Biochemist: The target is an Rpp14/Pop5 family protein from Nitrosocosmicus, possibly just one domain of it: MTLNKQKFRYISVYFPDYSSFGSEYFFKEFSSKYVELFGSIEFSNSLCRIIKNREPINDLLILKCKLDSVASALVSLYLLNHKSIVVSISGTIRQVKKKSHIFRSNFCESSLSSTKL

The starting design is an 82-residue minibinder: DERDFFLRFLLRLLEDPDEIVAMFERAPNPRRLYERVGRTLLERRRGGDPDGDYPFPRVPPDASPEEIAEAFRRQARRLARQ

Folding the sequences together gives this model.
């Protein structure tokens, strides 16, 4: 336990077309943008991957990457063609899931409110 | 305001100038990265308003990654204050 050089972050992303396209499509688009901006070597070093959630949250994805690659990942997410929104970033999956559940609760409440007079 | 959520998170990262410098140092074409992010910031913030407040300023062709990062931070902060 003497190696603590690599630190990771978990980025929660709201992808409103998730049910239509899935996480594989999102990651293909994201990785393509990252490579376009920074090159394939930098993308490989970022260790980006989608975290499978056993209990999926509607239209939410969790992207894992190295801490020193978060800025590049955020810019790549920002330049995607679709309406993805970064919801939260945390050093642990537990915290990012907690924040994502809060976002989902507020989103569901807002959707129900918009359908009522 | 959901459209601006990502911008707000990116600007939180701009509080760490070393990370922004490192990002531009890693880019094969830092000037092009600056121009693309700037164009997107303007397009998404104003909804394409042709009378937007100002263009994202160009950087000289010989600007270093550090100079590009500083220009980026200045302009992103200015856009966020609106």
């Amino acid at each position: 336990m003497t190696l603590n050089k690599q630190k990771f972050r978990y980025i929660s992303v709201y992808f409103p077309d998730y049910s239509s396209f899935g996480s594989e499509y999102f990651f293909k688009e994201f990785s393509s943008k990252y490579v376009e901006l920074f090159g394939s070597i930098e993308f490989s070093n970022s260790l980006c991957r989608i975290i499978k959630n056993r209990e999926p949250i509607n239209d939410l994805l969790i992207l894992k990457c190295k801490l020193d690659s978060v800025a590049s990942a955020l810019v790549s997410l920002y330049l995607l063609n679709h309406k993805s929104i970064v919801v939260s970033i945390s050093g642990t999956i537990r915290q990012v899931k907690k924040k994502s559940h809060i976002f989902r609760s507020n989103f569901c409440e807002s959707s129900l409110s918009s359908t009522k007079l | 305001d959901e459209r601006d959520f990502f911008l707000r998170f990116l600007l939180r990262l701009l509080e760490d100038p070393d990370e922004i410098v490192a990002m531009f140092e890693r880019a094969p074409n830092p000037r092009r990265l600056y121009e693309r992010v700037g164009r997107t910031l303007l397009e998404r913030r104003r909804g394409g308003d042709p009378d937007g407040d100002y263009p994202f300023p160009r950087v000289p062709p010989d600007a270093s990654p550090e100079e590009i990062a500083e220009a980026f931070r200045r302009q992103a902060r200015r856009l966020a204050r609106q």

How does it sit?

Structural biologist: Its first helix lies against the target's Leu74, Tyr78 and the strand around Val86. The second reaches Phe38, Glu42 and Asp68, and the third meets Glu36, Leu37, Tyr78 and Leu79. All structures and outcomes here are computed, with no experimental confirmation.

Biochemist: Take R26E+L33M+L41V. The binder's Arg26 forms salt bridges with target Glu42 and Asp68, Leu33 rests on Leu37 and Phe38, and Leu41 on Tyr78. Is this predicted to help or hurt?

Structural biologist: It hurts badly, and the mutant has no reliable placement. A glutamate facing two acidic residues probably repels them, though the other substitutions may contribute. The starting design remains the current lead.

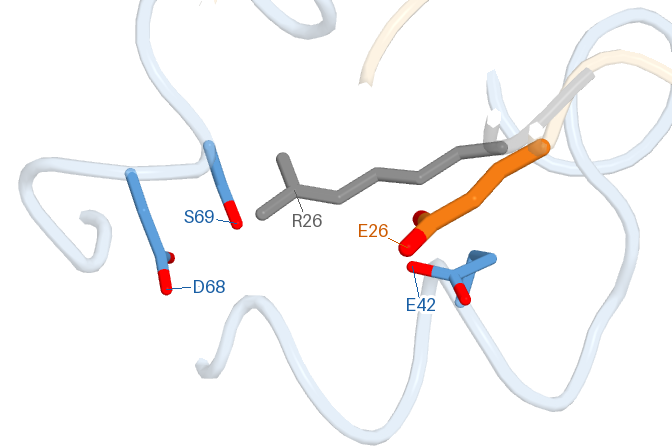
R26E overlaid on the earlier pose near target Glu42, Asp68 and Ser69, with the old side chain gray, the new one orange and target residues blue. These views use one predicted model apiece and draw its polar contacts as dashes; some don't hold up in repeat predictions, and the text doesn't count them.

Biochemist: In E2M+F6M+A27L, binder Glu2 touches target Ile85, Phe6 packs against Leu74, Tyr78 and Val86, and Ala27 against Phe38. Does this sacrifice predicted binding strength?

Structural biologist: Yes, a great deal, and the binding mode becomes uncertain. Losing the ring at 6 or crowding position 27 could be responsible, but I can't separate them.

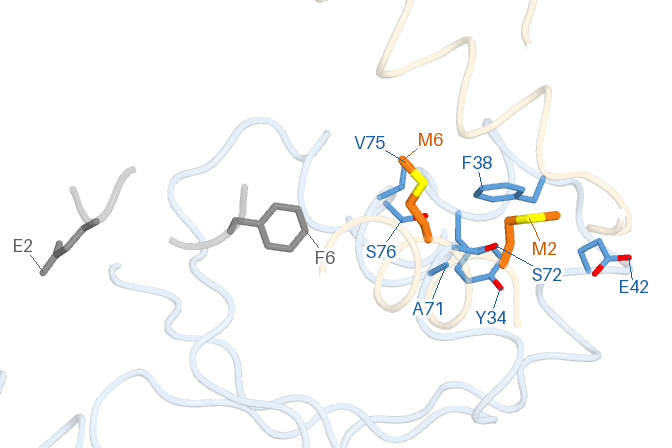
F6M and E2M overlaid on the earlier pose, with target residues including Phe38, Ala71 and Val75.

Biochemist: F6Y+M23L+R36N changes that same Phe6, along with Met23, which nestles among target Phe38, Ala71, Ser72 and Val75, and Arg36, which pairs with Glu36 near Lys33. Is it modelled as tighter or looser than the current lead?

Structural biologist: Much looser, with no dependable pose. Branched leucine may fit less well than flexible methionine, but the added hydroxyl and the loss of a salt bridging arginine are also suspects.

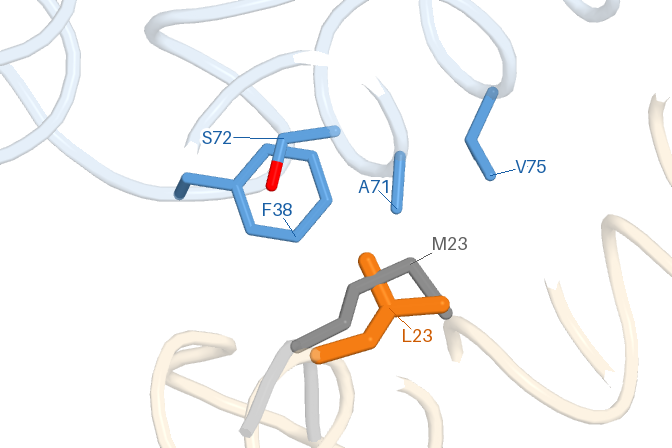
M23L beside target Phe38, Ala71, Ser72 and Val75.

Biochemist: Now E2D+F5R+R12Q. Binder Glu2 and Phe5 both lean on target Ile85, while Arg12 has no consistent partner. Should this help or hurt?

Structural biologist: It helps in the prediction and becomes the current lead. Arg5 hydrogen bonds to the target's Lys83 backbone, despite the nearby positive charge, and still touches Ile85. Gln12 bonds to the Val86 backbone, and Asp2 only grazes Lys83. The binder's Phe9 moves from the strand onto Val75 and Tyr78. Exposed backbone seems to suit polar partners, though no single substitution can claim the gain.

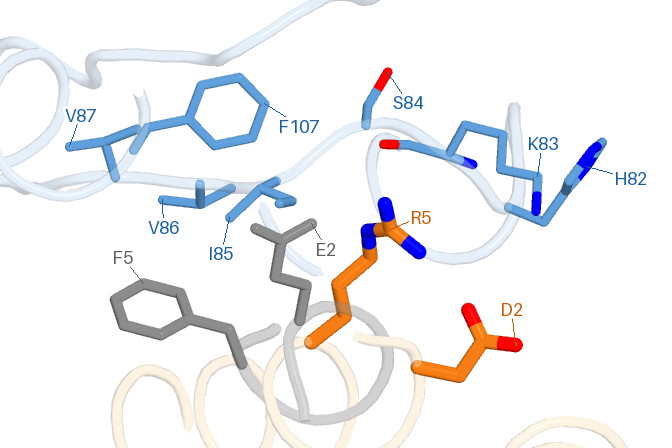
F5R and E2D with the target's His82 to Val87 stretch and Phe107.

Biochemist: With R8E+A27Q+R36H, binder Arg8 starts out bonded to the target's Val87 backbone, Ala27 sits on Phe38, and Arg36 pairs with Glu36. Is computed binding strength sacrificed?

Structural biologist: Yes, heavily, and no convincing complex emerges. Glutamate cannot donate arginine's hydrogen bonds, and histidine is shorter and mostly neutral, so two polar contacts may be lost together. Gln27 could also be too large.

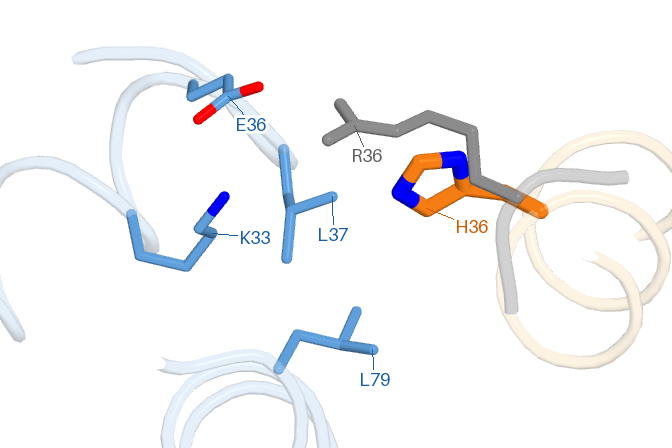
R36H near target Lys33, Glu36, Leu37 and Leu79.

Biochemist: P28K replaces a binder loop proline that rests on target Phe38. Is the expected binding tighter or looser?

Structural biologist: Tighter, so this is now the current lead. Lys28 packs along target Leu37, Phe38 and Gly39 and makes a backbone-to-backbone hydrogen bond with Leu37. Proline lacks an amide hydrogen, so the benefit may come from the backbone more than the charge. The pose also shifts, bringing binder Arg5 to the Val87 backbone and Phe103.

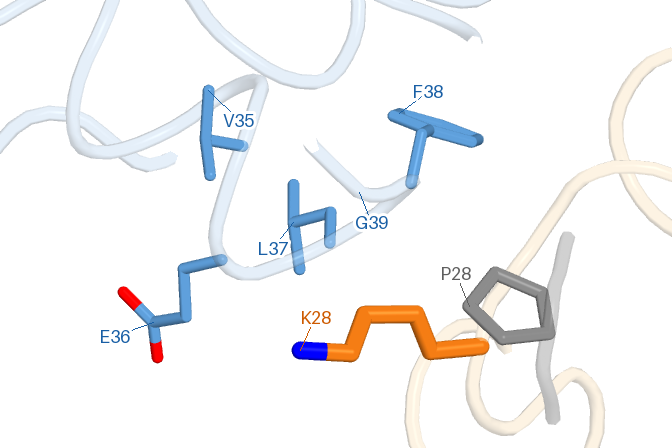
P28K beside target Val35 through Gly39.

Biochemist: What about R3M+A27Y? Binder Arg3 only brushes target Tyr78, and Ala27 contacts Phe38. Help or hurt?

Structural biologist: It's predicted to hurt severely, leaving no trustworthy pose. Since Arg3 touches so little, I suspect tyrosine is too bulky at 27, although it isn't tested alone.

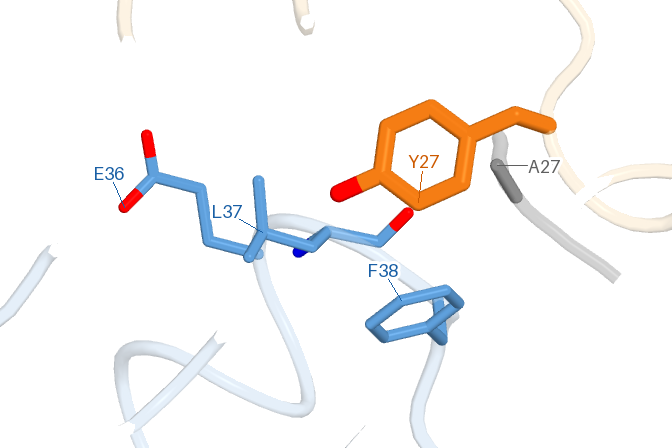
A27Y overlaid on the earlier pose near target Glu36, Leu37 and Phe38.

Biochemist: A22R alters a residue in the binder's second helix with no regular target contact. Does it cost any strength?

Structural biologist: No, predicted strength is about the same. Arg22 just reaches target Asp68, apparently too glancing a contact to matter. The current lead keeps alanine.

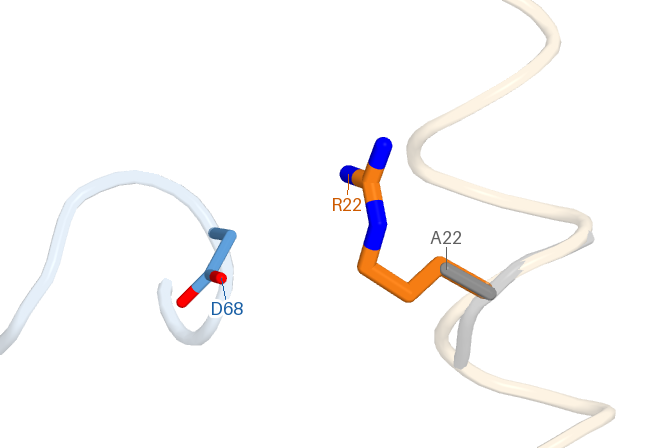
A22R near target Asp68.

Biochemist: In E19N+T40S, binder Glu19 skims target Leu67 and Asp68, and Thr40 lies against Tyr78 and Leu79. Tighter or looser than the current lead?

Structural biologist: Tighter by prediction, and both substitutions carry forward. Asn19 hydrogen bonds to the target's Leu67 backbone and packs against Asp68 and Ala71, while Ser40 bonds to Tyr78. The pose shifts, and binder Arg5 now bonds to the Tyr78 and Ser84 backbones. Removing a negative charge near Asp68 plausibly helps, but either substitution could supply the gain.

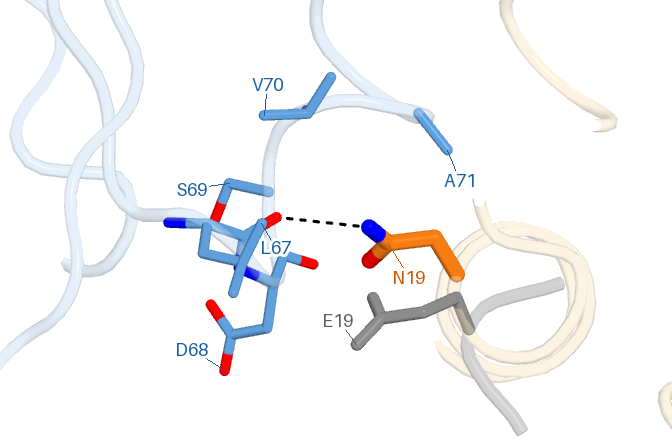
E19N beside target Leu67 through Ala71.

Biochemist: Next, R44N. Binder Arg44 began against target Tyr78 but has no stable contact in the current lead. Does it help or hurt?

Structural biologist: Neither, as modelled. Asn44 makes only a faint contact with target Lys83, so the position seems peripheral in this pose. Arginine stays.

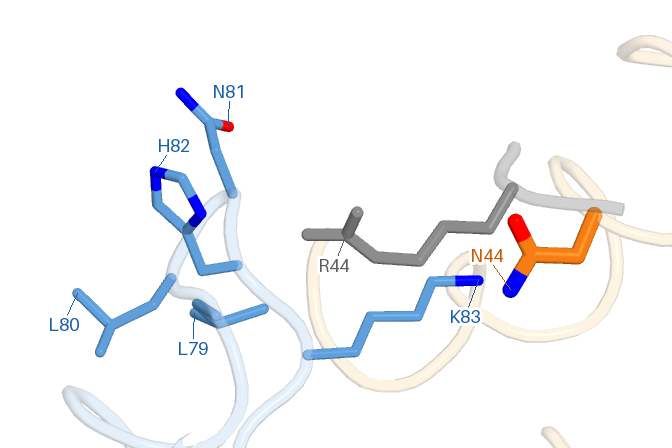
R44N near target Leu79 through Lys83.

Biochemist: Consider F9I+M23F+A27G. Binder Phe9 covers target Leu74, Val75 and Tyr78, Met23 sits between Phe38 and Val75, and Ala27 adjoins Phe38. Is predicted strength sacrificed?

Structural biologist: Yes, sharply, and the binder can't be placed with confidence. Ile9 and Gly27 offer less surface, while a rigid Phe23 may not fit. Any of these could spoil the nonpolar packing.

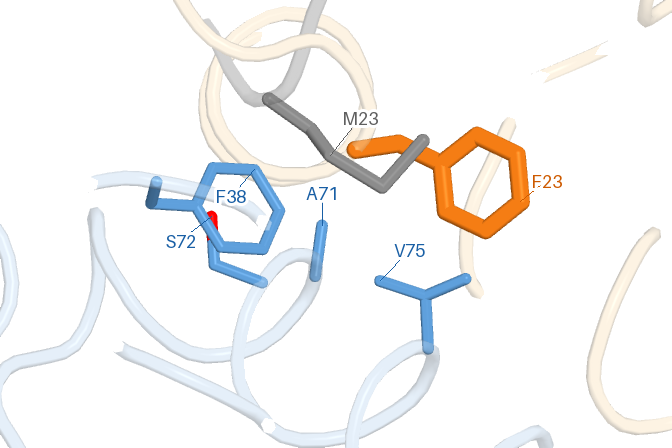
M23F overlaid on the earlier pose among target Phe38, Ala71, Ser72 and Val75.

Biochemist: V37I enlarges a residue in the binder's third helix that hardly touches target Val75. Tighter or looser?

Structural biologist: Neither; predicted affinity roughly matches the current lead, which keeps valine. Ile37 packs against target Val75, but binder Leu33 loses its contact there, perhaps an even trade.

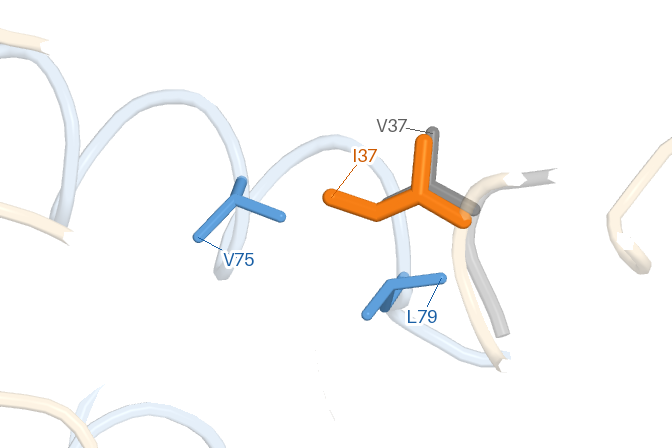
V37I near target Val75 and Leu79.

Biochemist: And D2L+R26M+V37M? Binder Asp2 has no lasting contact, Arg26 bridges target Glu42 and Asp68, and Val37 grazes Val75. Is this expected to help or hurt?

Structural biologist: It hurts greatly, and no credible pose results. Methionine cannot form Arg26's salt bridges, which is a likely cause, though Leu2 and Met37 may add to the damage.

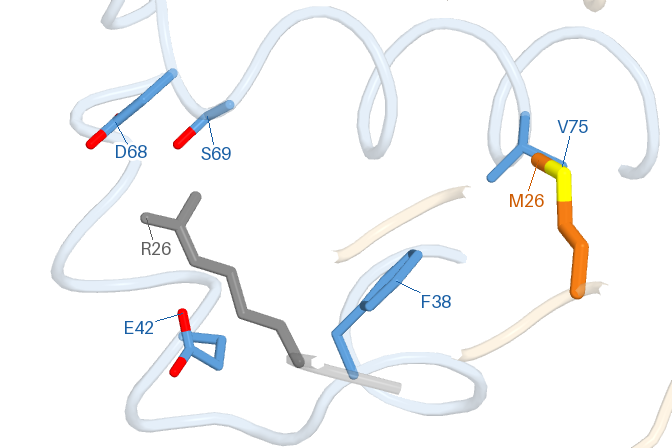
R26M overlaid on the earlier pose, with target residues including Phe38, Glu42 and Asp68.

Biochemist: R5Y replaces the binder arginine that lies on target Tyr78 and bonds to the Tyr78 and Ser84 backbones. Does that give up strength?

Structural biologist: Yes, predicted binding weakens, so Arg5 stays. Tyr5 packs against target Ile85 and Phe103 instead. Binder Leu41 and Arg44 regain Tyr78, but Arg8 and Gln12 lose their bonds to Val86, and Ser40 its bond to Tyr78. Added packing apparently doesn't repay the lost hydrogen bonds.

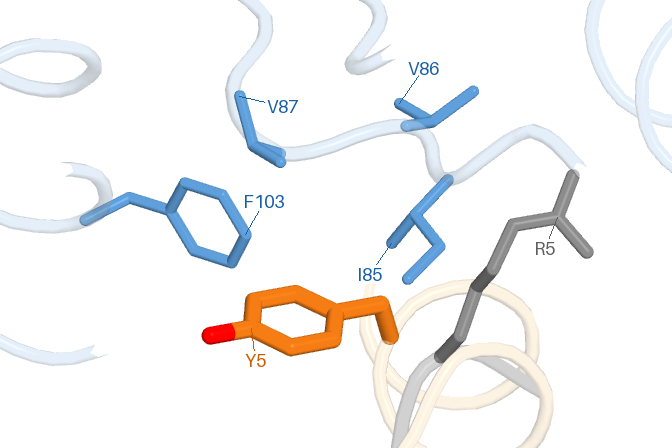
R5Y, with the old binder overlaid on the new pose, near target Ile85, Val86, Val87 and Phe103.

Biochemist: R26K+G52Y changes the binder arginine paired with target Glu42 and Asp68, plus a loop glycine with no consistent contact. Is the modelled binding tighter or looser?

Structural biologist: Far looser. Lys26 still touches Glu42 and bonds to the Asp68 backbone, but both salt bridges vanish, and binder Ser40 lets go of Tyr78. Arginine's broad guanidinium may be needed to span the two acids. Tyr52 finds no partner, though replacing a loop glycine could disturb the binder's fold.

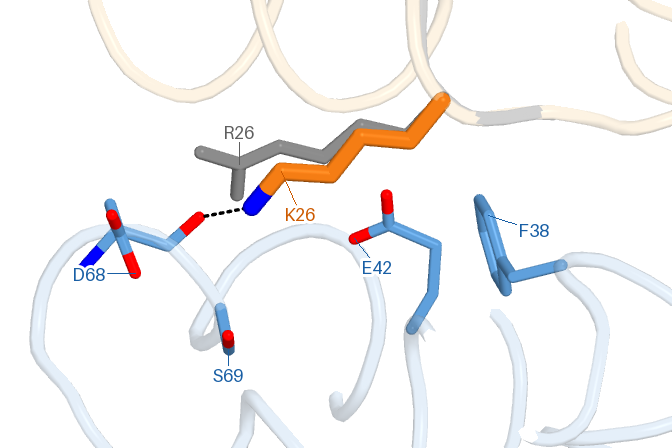
R26K near target Phe38, Glu42, Asp68 and Ser69.

Biochemist: Take V37M by itself, again replacing the binder valine that brushes target Val75. Help or hurt?

Structural biologist: It hurts predicted binding and is dropped. Met37 reaches target Val75, Tyr78 and Leu79, yet binder Leu33 loses Val75 and Arg8 loses its Val86 bond. Isoleucine is tolerated here, so the longer methionine may nudge its neighbours out of place.

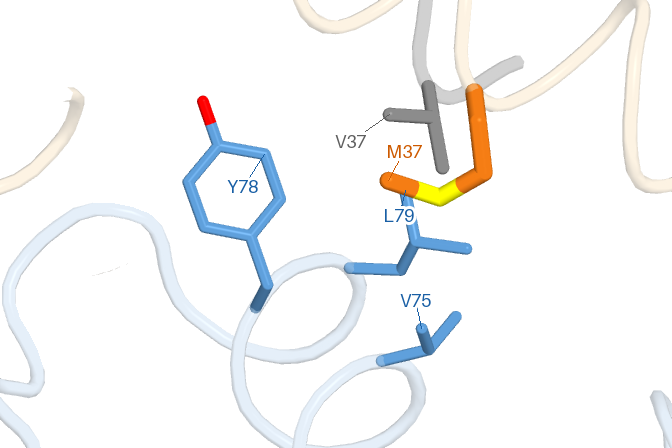
V37M against target Val75, Tyr78 and Leu79.

Biochemist: For R8Y, binder Arg8 lies against target Ile85 and bonds to the Val86 backbone. Is strength sacrificed?

Structural biologist: Yes, the computed binding is weaker. Tyr8 makes no steady contact, and the pose shifts, with binder Arg5 leaving Tyr78 and Ser84 for the Val86 and Val87 backbones. Arg8 probably helps hold the first helix in register along the strand.

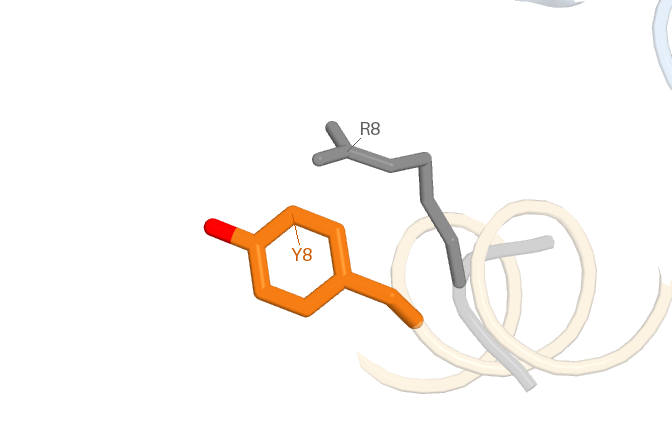
R8Y, with the old binder overlaid on the new pose and no target residue close enough to draw.

Biochemist: Which design comes out best overall?

Structural biologist: The one carrying E2D+F5R+R12Q+E19N+P28K+T40S. It is predicted to bind far better than the start, with a confidently modelled interface: DDRDRFLRFLLQLLEDPDNIVAMFERAKNPRRLYERVGRSLLERRRGGDPDGDYPFPRVPPDASPEEIAEAFRRQARRLARQ

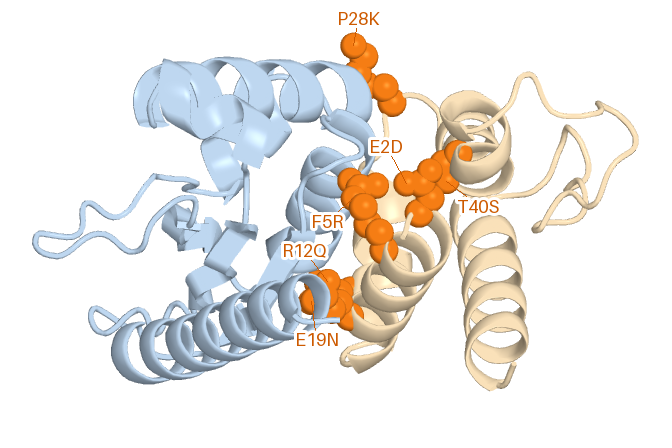
The final complex, with the target pale blue, the binder pale orange and side chains that differ from the start as orange spheres.

Biochemist: So what does this target want from a binder?

Structural biologist: The predictions favor a nonpolar centre ringed by hydrogen bonds. The binder's Phe6, Phe9, Leu13, Met23, Ala27 and Leu33 cover the target patch formed by Leu37, Phe38, Ala71, Leu74, Val75 and Tyr78. Every mutant altering 6, 9, 23, 27 or 33 fares much worse, though always with other substitutions present.

Around that centre, they favor binder side chains that reach the target's backbone: arginines at 5 and 8, glutamine at 12 and asparagine at 19. Lysine in place of proline at 28 adds a backbone bond, and a small hydroxyl at 40 meets target Tyr78. Arg26 serves the target's Glu42 and Asp68, and Arg36 its Glu36.

They argue against tyrosine at 5 or 8 and methionine at 37, and, less directly, against replacing Arg26 even with lysine. The substitutions at 22 and 44 make little difference. Extra packing appears to be a poor bargain here when it displaces the surrounding hydrogen bonds.